A lysine on a helix of the target, a DUF6575 domain-containing protein from Gammaproteobacteria, stood out at this site: the starting antibody Fv met it with a salt bridge, a backbone hydrogen bond and an aromatic ring.

Target sequence: MNLLPTGTQLGKLELLEVYQDVLGPKCFSVKNENTQRFMVYWSGDYDNGQCIKWAYIPVTKPLLASLLNKEVSFHDAFHSSDKLYLATIYTNEVGKPAKVELLNTTSKHLVNLPPVDFEIDFEEACMF

Starting Fv: VH: EVQLVQSGAEVKKPGSSVKVSCKASGGSFFIYVFSWVRQAPGQGLEWMGAINTKYDRTNYAQKFQGRVTITADESTSTAYMELSSLRSEDTAVYYCARLIRRPTQSLYWGQGTLVTVSS VL: NFMLTQPHSVSESPGKTVTISCTRSSGSIDDEFVQWYQQRPGSAPTTVIYEDSKRLSGVPDRFSGSIDSSSNSASLTISGLKTEDEADYYCQSGEGGGRSRVFGGGTKLTVL

Predicted complex (target, then binder):
């Protein structure tokens, strides 16, 4: 899928479930080859779609279940996470090079994260 | 409340094919993923494959790869499973099901379709 | 691919507690969520437990699900057994967020 960065510290990513899809997936979960899970949020479109930013937070199975059962908000999960990776995907004509940055808690103001009223699009998680 | 209603029982000869339908009705939400699960007499449940209708993707269990075809018609909310080259060991009840992570009700399985393969 | 192994049968007296195990053969039980289904004779299966430990609405709280990472297994525990609990029970897990799904072999619960 063209959504996922390659050759980064996140590892080889596999898309698991999509929770919001507005002209393509905007919120979804992934897993890498080491079975680490991340929740992914579309953090913005820049340079007329040539620079797209994705916010990644690590999630455990319990946190994922709590998010989807509305026991924890997406806003709180992203803002309270100890780690946030910002994957910047540049697309020119055919290229998909990616840069991945780890943001500390004081840098989260530099990215668009889920708002306090964020809700997933599906009553049930859409599964592949 | 969503209901999955399957087509009726079938008797087939070895070497032929069967196509079972599963119509989703009732409820107010979309059904994107349909799984097919079979159960031979006195045996356990065996997952055959699934279709995701939103992304137009199918996945098949390795055992059935090459013999099973799962399709759907979104306009009628109906999924189909076709199994070819039937053998006597394909005699089973075939279920369609929503094997979802967060079910809202207990009745996300079809009633089952008995397919009998005999010479 | 992996297998989920369950005991073929378990039995226990009314009022007692039974635990049905579900052991994953390769890879980690923690990789994907585990569901549990109940099937009475002549009926389609119904969900009892989803997301490892969550009960479907209407399922009595004497049913519980758990994961034991050290034994690479899931368990369904039924306390205060009733004769109506007599059924076949299946665990289910998968790979790739639903690209494949695997059922355990099933366990026949007898309440005597």
């Amino acid at each position: 899928m063209n959504l996922l960065p390659t050759g980064t510290q996140l590892g080889k990513l596999e898309l698991l479930e999509v929770y919001q899809d507005v002209l393509g997936p905007k919120c979804f979960s992934v897993k890498n080859e080491n079975t680490q899970r991340f929740m992914v949020y579309w953090s913005g479109d820049y340079d007329n779609g040539q620079c797209i930013k994705w916010a990644y937070i690590p999630v455990t199975k319990p946190l994922l279940a709590s998010l989807l059962n509305k026991e924890v908000s997406f806003h709180d999960a992203f803002h309270s996470s100890d780690k946030l990776y910002l994957a910047t995907i540049y697309t020119n004509e055919v290229g998909k090079p990616a840069k991945v940055e780890l943001l500390n808690t004081t840098s989260k103001h530099l990215v668009n994260l889920p708002p306090v009223d964020f809700e997933i699009d599906f009553e049930e998680a859409c599964m592949f | 409340e969503v209901q999955l209603v399957q087509s009726g029982a079938e008797v087939k000869k070895p070497g032929s094919s069967v196509k079972v339908s599963c119509k989703a009705s009732g409820g107010s939400f979309f059904i994107y993923v349909f799984s097919w699960v079979r159960q031979a007499p006195g045996q356990g449940l065996e997952w055959m494959g699934a279709i995701n209708t939103k992304y137009d993707r199918t996945n098949y269990a390795q055992k059935f790869q090459g013999r099973v075809t799962i399709t759907a018609d979104e306009s009628t909310s109906t999924a189909y499973m076709e199994l070819s080259s039937l053998r006597s060991e394909d005699t089973a009840v075939y279920y369609c099901a929503r094997l979802i992570r967060r079910p809202t009700q207990s009745l996300y399985w079809g009633q089952g379709t008995l397919v009998t393969v005999s010479s | 691919n992996f297998m989920l192994t369950q005991p073929h049968s378990v039995s226990e007296s009314p009022g007692k507690t039974v635990t049905i195990s579900c052991t994953r053969s390769s890879g980690s039980i923690d990789d994907e969520f585990v569901q549990w289904y109940q099937q009475r004779p002549g009926s389609a299966p119904t969900t009892v437990i989803y997301e490892d430990s969550k009960r479907l609405s209407g399922v009595p709280d004497r049913f519980s699900g758990s994961i034991d990472s050290s034994s690479n297994s899931a368990s369904l525990t039924i306390s205060g057994l009733k004769t109506e609990d007599e059924a076949d029970y299946y665990c289910q897990s998968g790979e790739g967020g639903g690209r494949s799904r695997v059922f355990g072999g099933g366990t026949k619960l007898t309440v005597l």

Every structure here, like every gain, loss or tie, was estimated by computation and not measured. Numbering runs sequentially along each chain, without an antibody scheme.

The lysine was K61, and the light chain covered it along with the target's K31 and R37. The heavy chain faced the target's acidic E17, D21 and E124 and its hydrophobic tail, C126 to F128. Each variant was made from the best design so far, the incumbent, and compared with it.

Applied to the starting design, heavy-chain R102→L was predicted to disfavor binding strongly. This CDR-H3 arginine had rested against the target's L68 and hydrogen-bonded to its backbone. A leucine side chain cannot donate that bond, which may explain the loss, but the variant could not be placed reliably enough to tell.

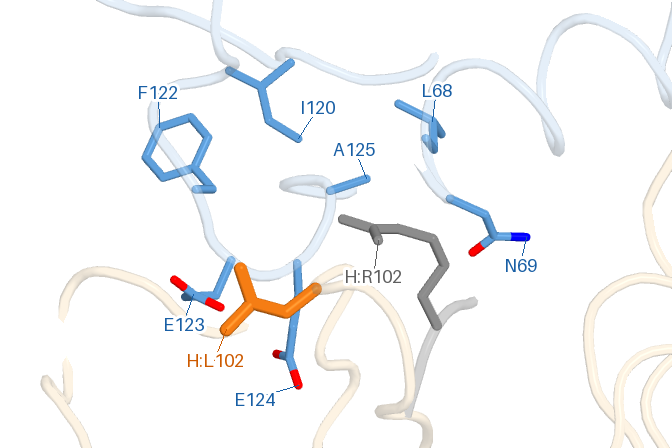
Heavy-chain R102→L is overlaid on the earlier design's pose near target L68, N69 and F122, with the old side chain gray, the new one orange and target residues blue. The close-ups each come from a single predicted structure, whose polar contacts are dashed; the text goes by what most predictions agree on, which may be fewer bonds.

Heavy-chain R101→P sharply reduced predicted engagement of the target. The CDR-H3 arginine had formed a salt bridge with target E17, whereas proline found no lasting partner. The pose shifted, and although heavy-chain R102 took over E17, heavy-chain R98 lost its bridge to target E124 and heavy-chain K54 left target D21 and F122. Proline restricts the backbone, so it may have altered the loop's shape as well as its charge.

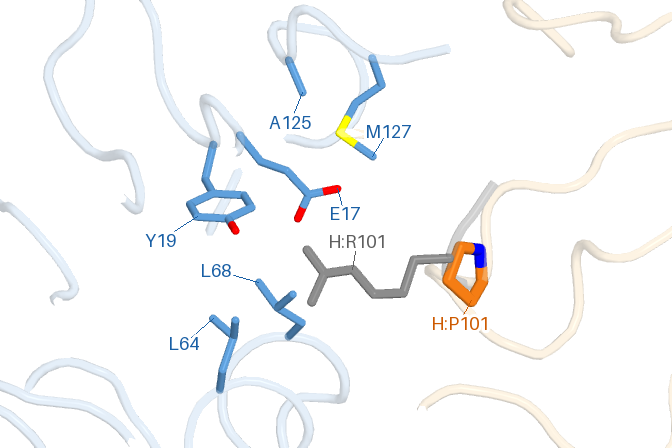
Heavy-chain R101→P is shown with target E17, Y19 and M127.

For the variant carrying heavy-chain R101→Y, modelled association was less favorable than for the incumbent. Tyrosine still reached target E17, but with a hydrogen bond in place of the salt bridge, and heavy-chain R102 lost its bond to the backbone of target L68. Together with the proline result, this suggested that E17 was best met by a positive charge at this position.

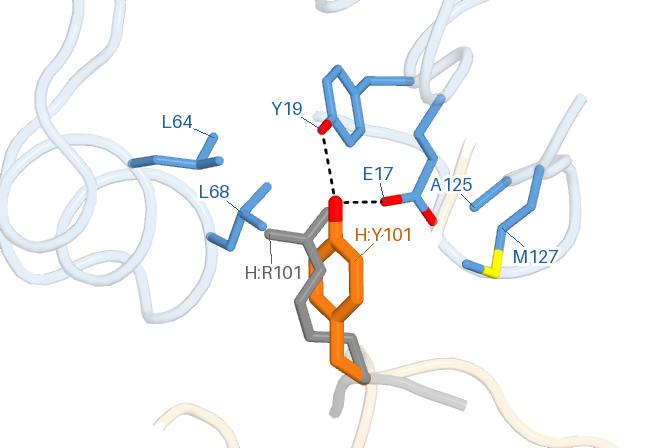
Heavy-chain R101→Y is shown with target E17, Y19 and L68.

Light-chain K54→Y was predicted to favor binding strongly, and this variant became the incumbent. The CDR-L2 lysine had offered only a salt bridge to target E71. Tyrosine hydrogen-bonded to that glutamate while lying against target A65, N69 and E71, and light-chain Y50 in the framework gained a hydrogen bond to N69. A broad ring with a polar tip probably suited this helix end, outweighing the packing lost elsewhere at target F122 and T35.

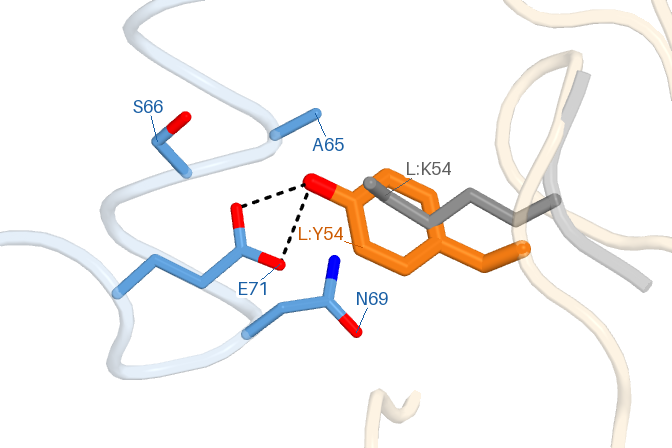
Light-chain K54→Y is shown with target A65, S66, N69 and E71.

Computed engagement fell with light-chain F33→P. The CDR-L1 phenylalanine had covered target K61, L64 and A65, while proline only grazed K61. Light-chain E51 also lost its hydrogen bond to target N69. New salt bridges from light-chain D31 to target K31 and R37 apparently could not make up for uncovering the helix.

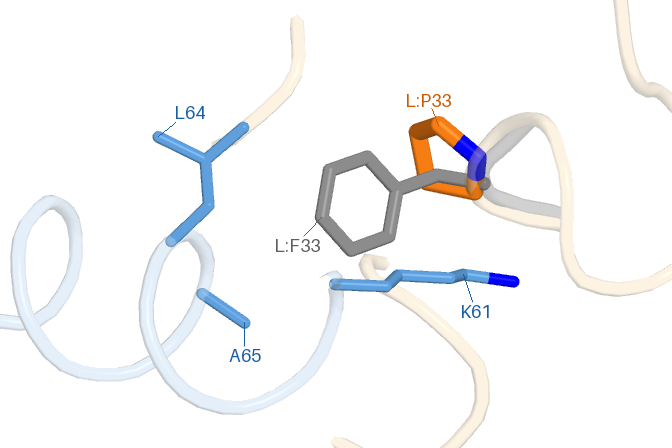
Light-chain F33→P is shown with target K61, L64 and A65.

With heavy-chain V33→S, predicted association was on par with the incumbent, and the edit was not kept. In CDR-H1, valine had just brushed target M127, and serine just brushed target E124. Neither side chain was much involved, so there was probably little to lose or gain.

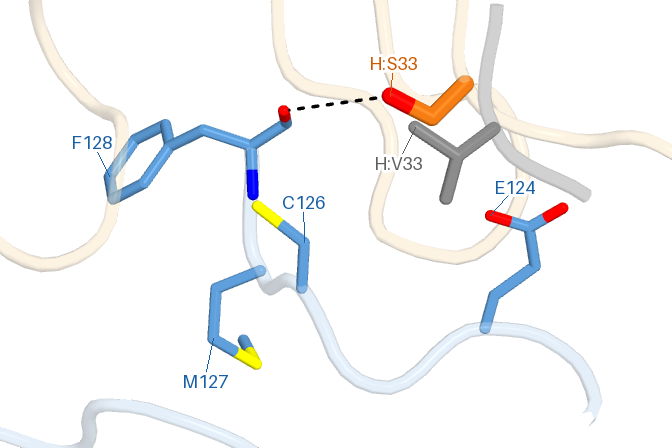
Heavy-chain V33→S is shown with target E124, C126 and M127.

Applied to the incumbent, light-chain E32→D favored predicted binding and was carried forward. The shorter CDR-L1 side chain gave up its salt bridge to target K31, while the backbone hydrogen bond to target K61 remained. The gains came next door: light-chain D31 took over K31, and light-chain D30 added a salt bridge to K61 and a backbone hydrogen bond to target R37. Removing one methylene while keeping the charge may have let the whole acidic loop settle against this basic patch.

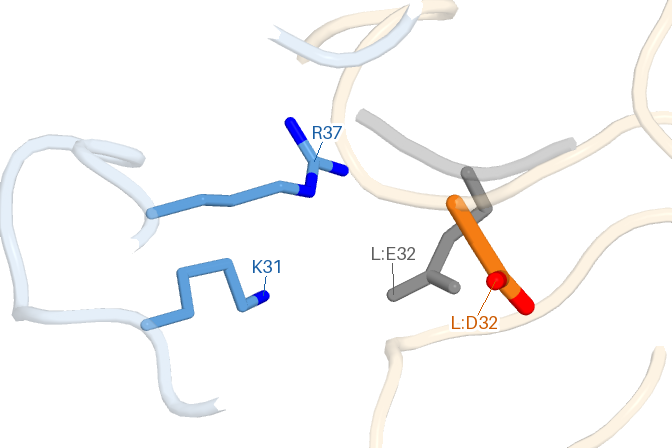
Light-chain E32→D is shown with target K31 and R37.

The modelled effect of light-chain G98→T was reduced engagement. The CDR-L3 glycine had hardly reached target M127, and threonine added hydrogen bonds to the backbone of target F128. In CDR-L1, however, light-chain I29 lost its backbone bond to target K61, and light-chain D30 lost its links to target K61 and R37. The new contacts at the tail seem to have cost more valuable ones at the basic patch.

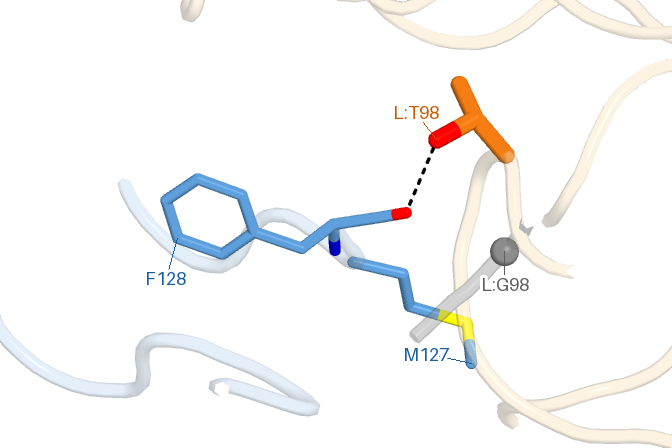
Light-chain G98→T is shown with target M127 and F128.

For the variant carrying light-chain D32→S, association was predicted to be weaker than the incumbent's. Serine kept the backbone hydrogen bond to target K61, and the heavy chain even gained polar contacts with target F122, E123 and E124, so the contacts did not explain the decline. One possibility is that aspartate's charge had attracted the basic patch without needing a direct salt bridge.

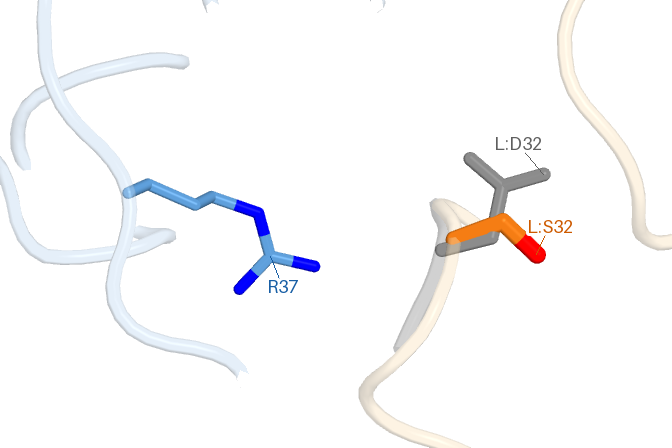
Light-chain D32→S is shown with target R37.

Light-chain G97→D was computed to be about neutral for binding, leaving the incumbent in place. The CDR-L3 glycine had skimmed target E14 to L16 and the tail. Aspartate leaned on target L16 and F128 but brought its negative charge close to target E14, so added packing and repulsion may have cancelled.

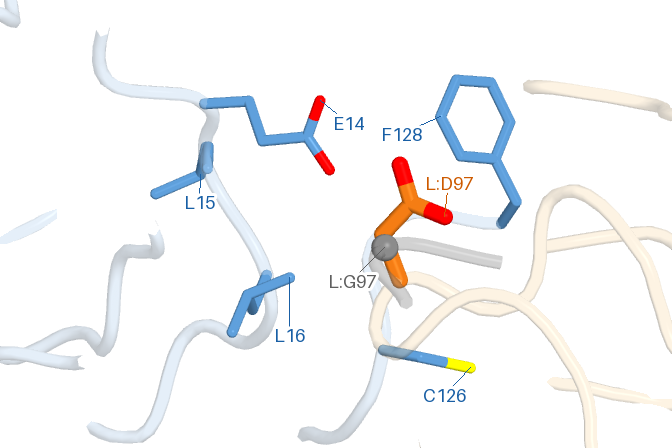
Light-chain G97→D is shown with target E14, L16 and F128.

Predicted engagement dropped steeply with light-chain D32→K. Its own backbone bond to target K61 survived, but light-chain I29 and D30 lost their hold on K61, and heavy-chain Y55 came away from target V18. A long, positive side chain was probably repelled by the basic patch. This fitted the serine result, since reversing the charge cost more than removing it.

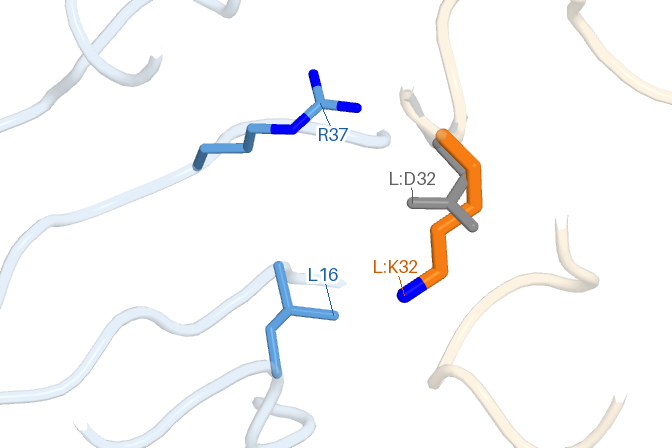
Light-chain D32→K is shown with target L16 and R37.

The variant carrying light-chain R101→Y roughly matched the incumbent in modelled association and was set aside. This CDR-L3 arginine had lain against target M127, while tyrosine made no persistent contact. Light-chain D31 lost its bridge to target K31, but new hydrogen bonds from CDR-L3 to target K31 and L15 may have compensated.

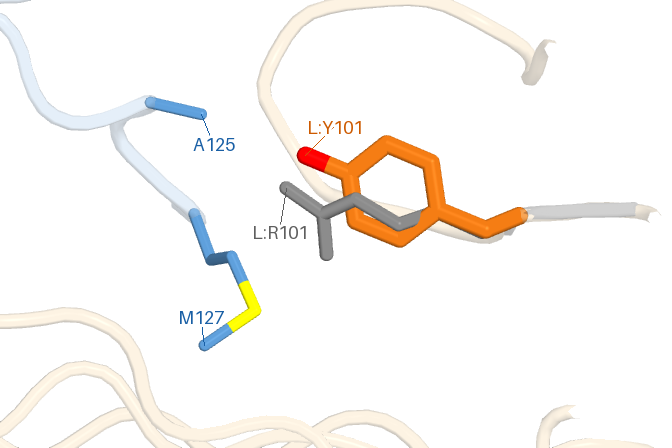
Light-chain R101→Y is shown with target A125 and M127.

Applied to the incumbent, light-chain G97→S left predicted binding about the same and was not retained. Where glycine had made only glancing contact, serine touched and hydrogen-bonded to target E14. Meanwhile, target K31 traded its salt bridge with light-chain D31 for a backbone hydrogen bond from light-chain E95. An extra local hydrogen bond brought no clear net gain.

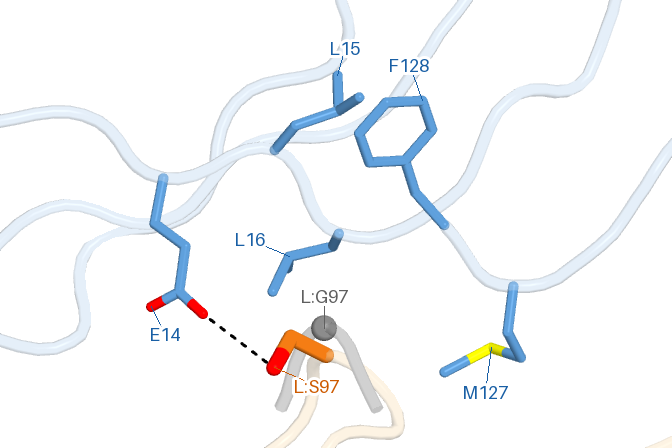
Light-chain G97→S is shown with target E14, L15 and L16.

Computed engagement with heavy-chain P103→Y was comparable to that of the incumbent, which stayed. The CDR-H3 proline had scarcely met target N69, and tyrosine reached out to rest on target K70. That contact may have been worth little, or been offset by the loss of the salt bridge between light-chain D31 and target K31.

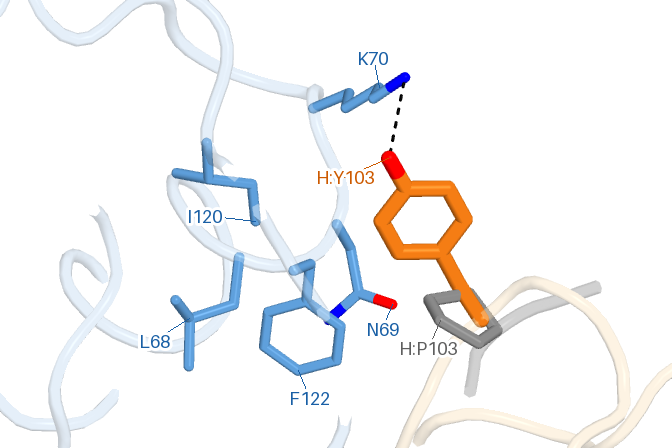
Heavy-chain P103→Y is shown with target L68, N69 and K70.

The best design overall carried light-chain K54→Y and E32→D, and it was predicted to bind far better than the start.

Final Fv: VH: EVQLVQSGAEVKKPGSSVKVSCKASGGSFFIYVFSWVRQAPGQGLEWMGAINTKYDRTNYAQKFQGRVTITADESTSTAYMELSSLRSEDTAVYYCARLIRRPTQSLYWGQGTLVTVSS VL: NFMLTQPHSVSESPGKTVTISCTRSSGSIDDDFVQWYQQRPGSAPTTVIYEDSYRLSGVPDRFSGSIDSSSNSASLTISGLKTEDEADYYCQSGEGGGRSRVFGGGTKLTVL

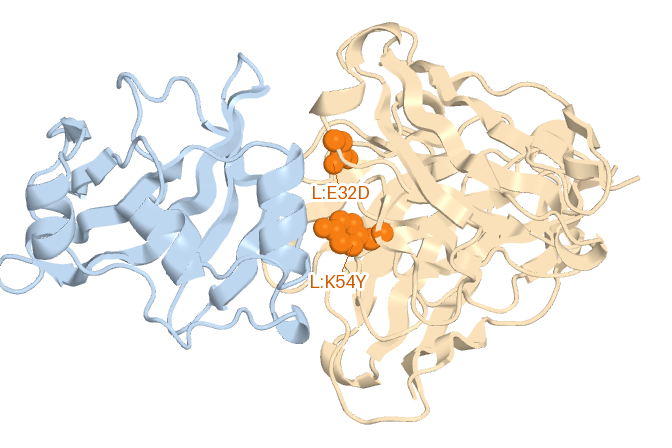
The whole final complex is shown with the target pale blue, the binder pale orange and the side chains of light-chain K54→Y and E32→D as orange spheres.

Against the target's basic K31, R37 and K61, the predictions favored an acidic CDR-L1, with light-chain D30, D31 and D32 supported by light-chain D52 in CDR-L2. At light-chain position 32, short, negative aspartate outdid glutamate, serine and especially lysine. Along the target's helix, they favored aromatic cover: light-chain F33 over target K61, L64 and A65, and light-chain Y54 over target A65, N69 and E71. In CDR-H3, they favored arginine at heavy-chain 101, paired with target E17, and arginine over leucine at heavy-chain 102, although that residue showed no steady contact in the final model. Heavy-chain Y32, N52, K54, Y55 and R57 held the target's tail and nearby strands, but were never varied.

The edits tried at heavy-chain 33 and 103 and light-chain 97 and 101 made little predicted difference. The predictions argued against proline in place of the contacting side chains at heavy-chain 101 and light-chain 33, against positive charge at light-chain 32, and against threonine for glycine at light-chain 98, where new bonds to the tail came with a looser modelled hold on target K61.